Student: Which surface does this antibody Fv cover on its target, a bacterial HxlR family transcriptional regulator?

The target sequence: MSTPEQSTTIPYQERTLQSTTSPNTILDHLEHESTIGTTPTTACPIEHTMDIIGGKWTFLILRELFYGTKRFGELERSLHGISPRTLSLRLKELEQRHIIQRTVFSEIPPHVEYSLTEMGLTLRPIFDAMKDWGTTWNVMGATHE

The starting Fv: VH: DVQLQESGPSLVKPSQTLSLTCSVTGDSITYKVLSWIRKFPGNRLEYMGFVYDENNKNYNPSLKSRISITRDTSKNQYYLDLNSVTTEDTATYYCANRGLAYWGQGTLVTVSA VL: DIVLTQSPATLSVTPGNSVSLSCRASQSVSNALHWYQQKSHESPRLLIKYATTLESGIPSRFSGSGSGTDFTLSINSVETEDFGMYFCQQSSSRPRTFGGGTKLEIK

Tutor: Mainly the helical stretch from target Glu118 to Asp128, flanked by Leu65 to Gly68 and by His98, Gln101, Ser115 and Leu116. All structures and binding changes here are computed predictions, not observations. HC and LC mark the binder's heavy and light chains, each numbered sequentially.

Student: What does HC K32T with LC S91A/S93P do?

Tutor: HC Lys32 has no lasting contact, and both LC serines graze target Gln101. Computed binding is essentially unchanged, so the parent sequence stays. The new LC residues also just graze Gln101, and hydrogen bonds gained elsewhere as the binder shifts bring no evident benefit.

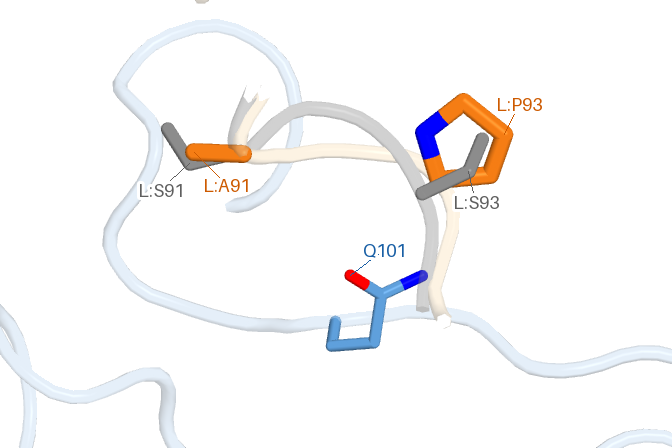
LC S91A/S93P near target Gln101, with old side chains gray, new ones orange and the target blue. Only one of the repeated predictions is pictured each time, with dashes for its possible hydrogen bonds; the text goes by what most predictions agree on, which may be fewer bonds.

Student: And HC Y52F with LC S92N?

Tutor: HC Tyr52 rests against target Leu121, and the LC Ser92 backbone hydrogen-bonds to target Gln101. This mutant is predicted to improve binding and becomes the parent sequence. HC Phe52 meets both Leu121 and target Arg124, HC Asp53 gains a salt bridge to that arginine, and LC Asn92 keeps the backbone bond. Shedding the hydroxyl may let the ring settle against the leucine and the arginine's hydrocarbon stem, though neither change is tested alone.

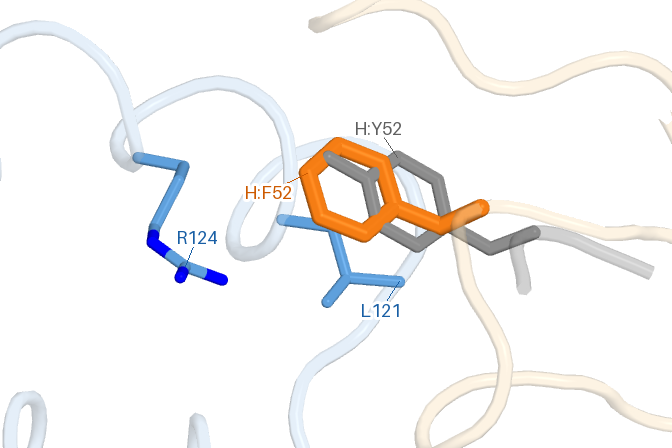
HC Y52F beside target Leu121 and Arg124.

Student: What about HC Y31L/F50R/R98T?

Tutor: HC Tyr31 lies against target Arg124, Pro125 and Asp128, hydrogen-bonding to the aspartate. HC Phe50 covers target Glu118 and Leu121, while HC Arg98 has no stable partner. Computed binding goes down sharply. HC Leu31 retains only Pro125, and HC Thr98 skims Glu118. HC Arg50 trades the ring's packing for a hydrogen bond to the target Leu116 backbone, while LC Arg94 loses its own bond there. Losing both aromatic surfaces is a plausible cause.

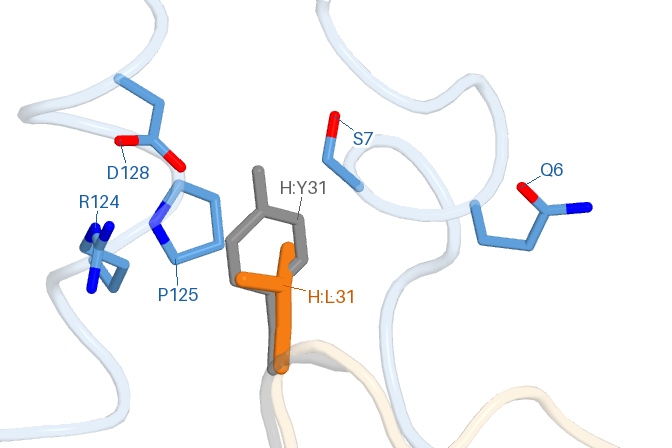
HC Y31L with target Arg124, Pro125 and Asp128.

Student: How does HC N55K with LC E55M fare?

Tutor: HC Asn55 brushes target Phe66, Tyr67 and Gly68, and LC Glu55 makes no consistent contact. The pair is computed to be roughly neutral and is not kept. Neither replacement engages the target. Some contacts lapse elsewhere, including the bond from HC Asn56 to the Phe66 backbone, and why that costs so little is unclear.

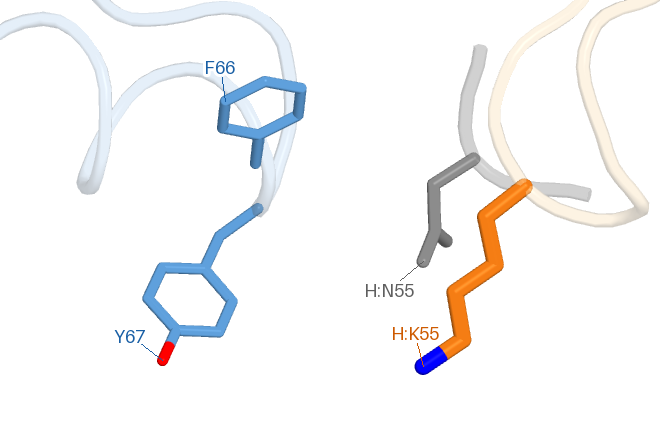
HC N55K near target Phe66 and Tyr67.

Student: What happens with HC F52V and LC S93D?

Tutor: HC Phe52 sits against target Leu121 and Arg124, while LC Ser93 hardly reaches target Gln101. These changes are predicted to impair binding severely. No reliable pose emerges, so there are no new contacts to interpret.

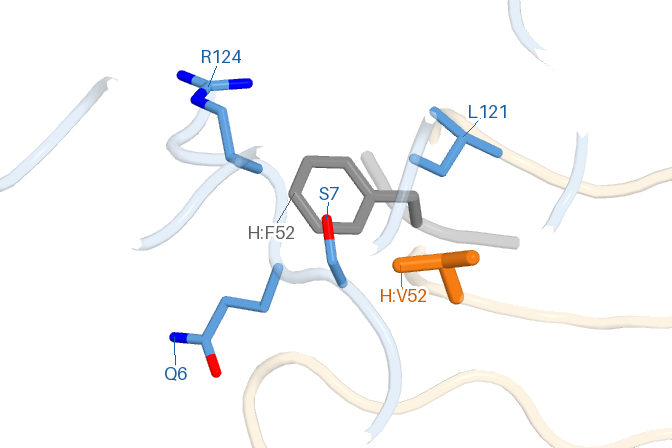
HC F52V with target Leu121 and Arg124.

Student: And HC F52V paired with LC Y50F?

Tutor: Besides the same HC ring, this replaces LC Tyr50, which leans on target His98 and Met119. It too is expected to hurt greatly, and the binder cannot be placed with confidence. The shared valine is a suspect, but it never appears without a second change.

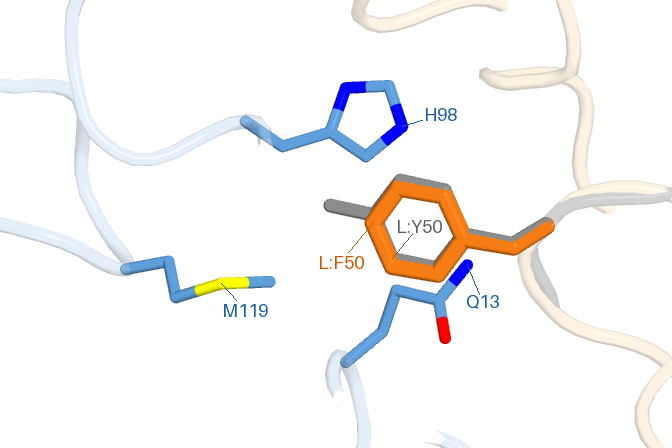
LC Y50F near target His98 and Met119, overlaid on the parent sequence's pose.

Student: What of HC F52M/G99S with LC N31L?

Tutor: HC Phe52 contacts target Leu121 and Arg124, HC Gly99 skims target Glu118, and LC Asn31 hydrogen-bonds to target His98. The mutant is computed to be highly unfavorable, again without a trustworthy pose. A leucine side chain cannot make that hydrogen bond, but any of the changes could be responsible.

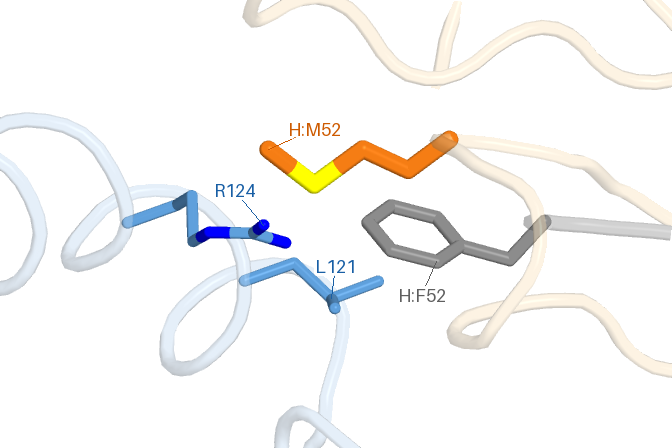
HC F52M beside target Leu121 and Arg124.

Student: How about HC S35D with LC K49R?

Tutor: HC Ser35 lightly touches target Glu118, and the framework residue LC Lys49 has no regular contact. Predicted binding holds about level, and the parent sequence stands. LC Arg49 just reaches target Thr3. HC Asp35 puts a negative charge near Glu118, which would ordinarily repel but seems tolerated here.

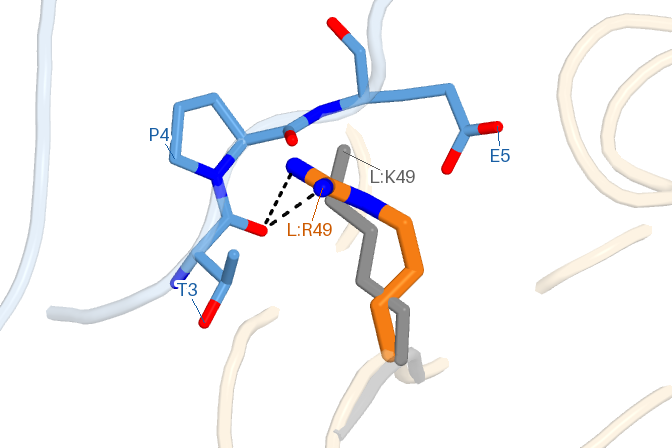
LC K49R near target Thr3, Pro4 and Glu5.

Student: What does HC F52G with LC S56Y give?

Tutor: This removes the HC ring from target Leu121 and Arg124, while LC Ser56 has no steady partner. Computed binding hardly moves, and the mutant is not adopted. HC Gly52 only grazes Leu121, and LC Tyr56 adds no lasting contact. The contacts do not explain this, and it warns against blaming the valine and methionine results simply on the missing ring.

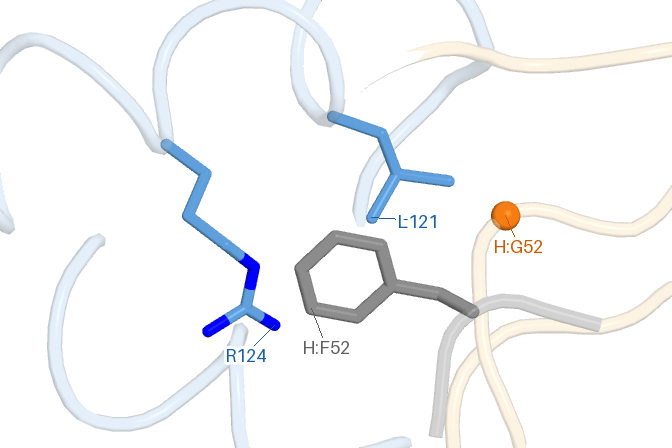
HC F52G with target Leu121 and Arg124.

Student: And LC Y50H/R94K?

Tutor: LC Tyr50 covers target His98 and Met119. LC Arg94 lies along target Gln101 and hydrogen-bonds to target Ser115 and the Leu116 backbone. The pair is predicted to diminish binding greatly. LC His50 only brushes His98, LC Lys94 loses the backbone bond, and HC Tyr47 and Phe50 let go of target Glu118. The smaller ring probably covers too little, and lysine may be unable to bridge acceptors as arginine's broad guanidinium does.

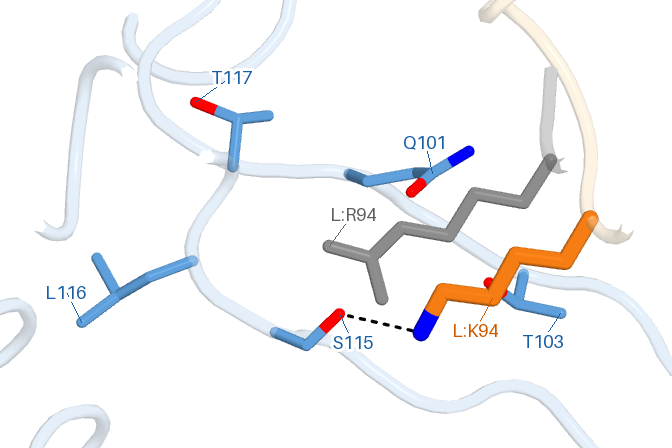
LC R94K beside target Gln101, Ser115 and Leu116.

Student: What follows from HC D53N with LC N31D/S91T?

Tutor: HC Asp53 forms the salt bridge with target Arg124, LC Asn31 bonds to target His98, and LC Ser91 grazes target Gln101. Computed binding goes down. Both LC contacts persist, but neutral HC Asn53 scarcely meets Arg124. The shifted binder gains backbone hydrogen bonds while HC Tyr47 and Phe50 lose target Glu118. Those losses and the broken salt bridge may outweigh the gains.

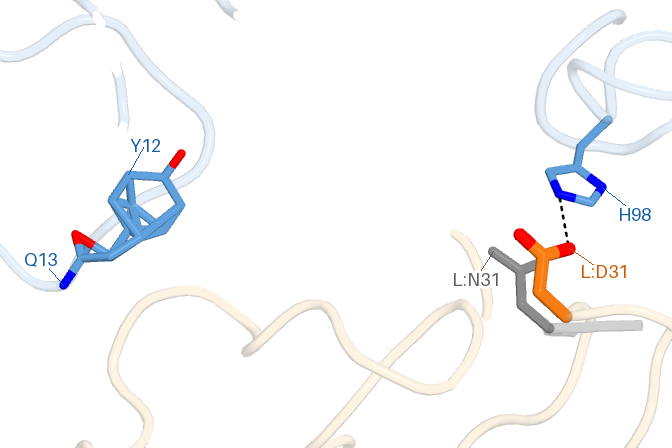
LC N31D near target Tyr12, Gln13 and His98.

Student: What about HC S35D/N55V/R98N?

Tutor: HC Ser35 skims target Glu118, HC Asn55 brushes target Phe66 through Gly68, and HC Arg98 has no stable contact. This combination is predicted to boost binding and becomes the parent sequence. HC Val55 now presses against target Tyr67, HC Asp35 sits near the like-charged Glu118, and HC Asn98 stays unengaged. A compact nonpolar group may suit this edge better than asparagine or lysine, though valine's share is not isolated.

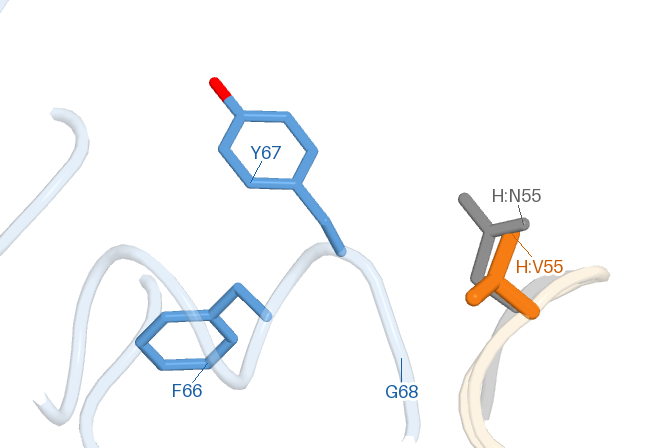
HC N55V with target Phe66, Tyr67 and Gly68.

Student: And HC K32G/D35S/K57L?

Tutor: Neither HC lysine holds on to the target, and HC Asp35 is close to target Glu118. Computed binding goes up, making this the parent sequence. None of the new residues makes steady contact, but in the shifted pose HC Val55 meets target Gly68 and LC Arg96 hydrogen-bonds to target Gln101, while HC Val33 leaves target Leu121. Relief of repulsion may contribute, although the aspartate was tolerated earlier, so indirect effects of replacing the lysines are also plausible.

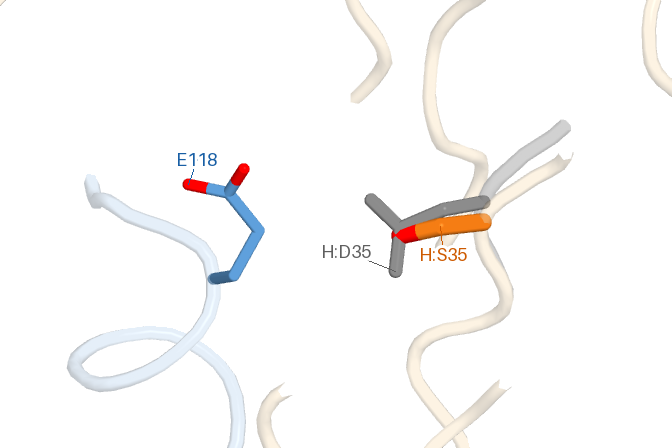
HC D35S near target Glu118.

Student: How does HC D53E with LC A32T turn out?

Tutor: In this parent sequence, HC Asp53 only grazes target Arg124, as LC Ala32 does target His98. The mutant is expected to hurt binding badly and yields no dependable pose. Both side chains grow, so crowding is conceivable, but no contacts are available to support that.

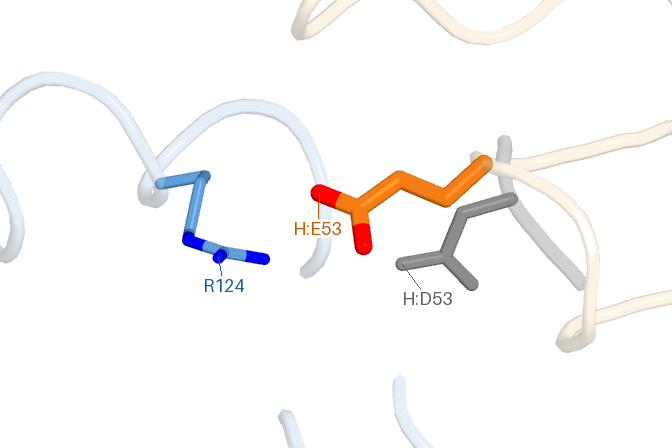
HC D53E near target Arg124, overlaid on the parent sequence's pose.

Student: Which design is best overall?

Tutor: The one carrying HC K32G/Y52F/N55V/K57L/R98N and LC S92N, with HC Ser35 restored. Together these changes are predicted to improve binding greatly over the start, and the interface is modelled with confidence.

Its sequence: VH: DVQLQESGPSLVKPSQTLSLTCSVTGDSITYGVLSWIRKFPGNRLEYMGFVFDEVNLNYNPSLKSRISITRDTSKNQYYLDLNSVTTEDTATYYCANNGLAYWGQGTLVTVSA VL: DIVLTQSPATLSVTPGNSVSLSCRASQSVSNALHWYQQKSHESPRLLIKYATTLESGIPSRFSGSGSGTDFTLSINSVETEDFGMYFCQQSNSRPRTFGGGTKLEIK

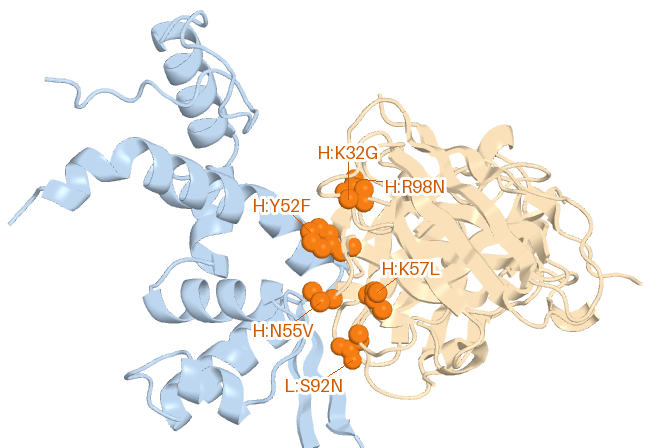
The final complex, with the target pale blue, the binder pale orange and side chains that differ from the start as orange spheres.

Student: So what does this target want from a binder?

Tutor: The predictions favor aromatic rings along its helix: HC Tyr31 on target Arg124, Pro125 and Asp128, HC Phe50 and Phe52 around target Leu121, and LC Tyr50 on target Met119 and nearby His98. Target Glu118 takes a hydrogen bond from HC Tyr47, a salt bridge from LC Arg96 and packing from HC Val33.

On the flanks, they favor LC Arg94 bridging target Ser115 and Leu116, LC Asn31 bonding to target His98, and the LC Asn92 backbone meeting target Gln101. Small, nonpolar HC Val55 fits by target Gly68, with HC Asn56 bonding to the target Phe66 backbone.

They disfavor mutants that replace HC Tyr31 and Phe50 together, or LC Tyr50 and Arg94 together, as well as those that alter HC Asp53 or put valine or methionine at HC position 52. Since every mutant combines changes, these are combinations to avoid more than verdicts on single residues.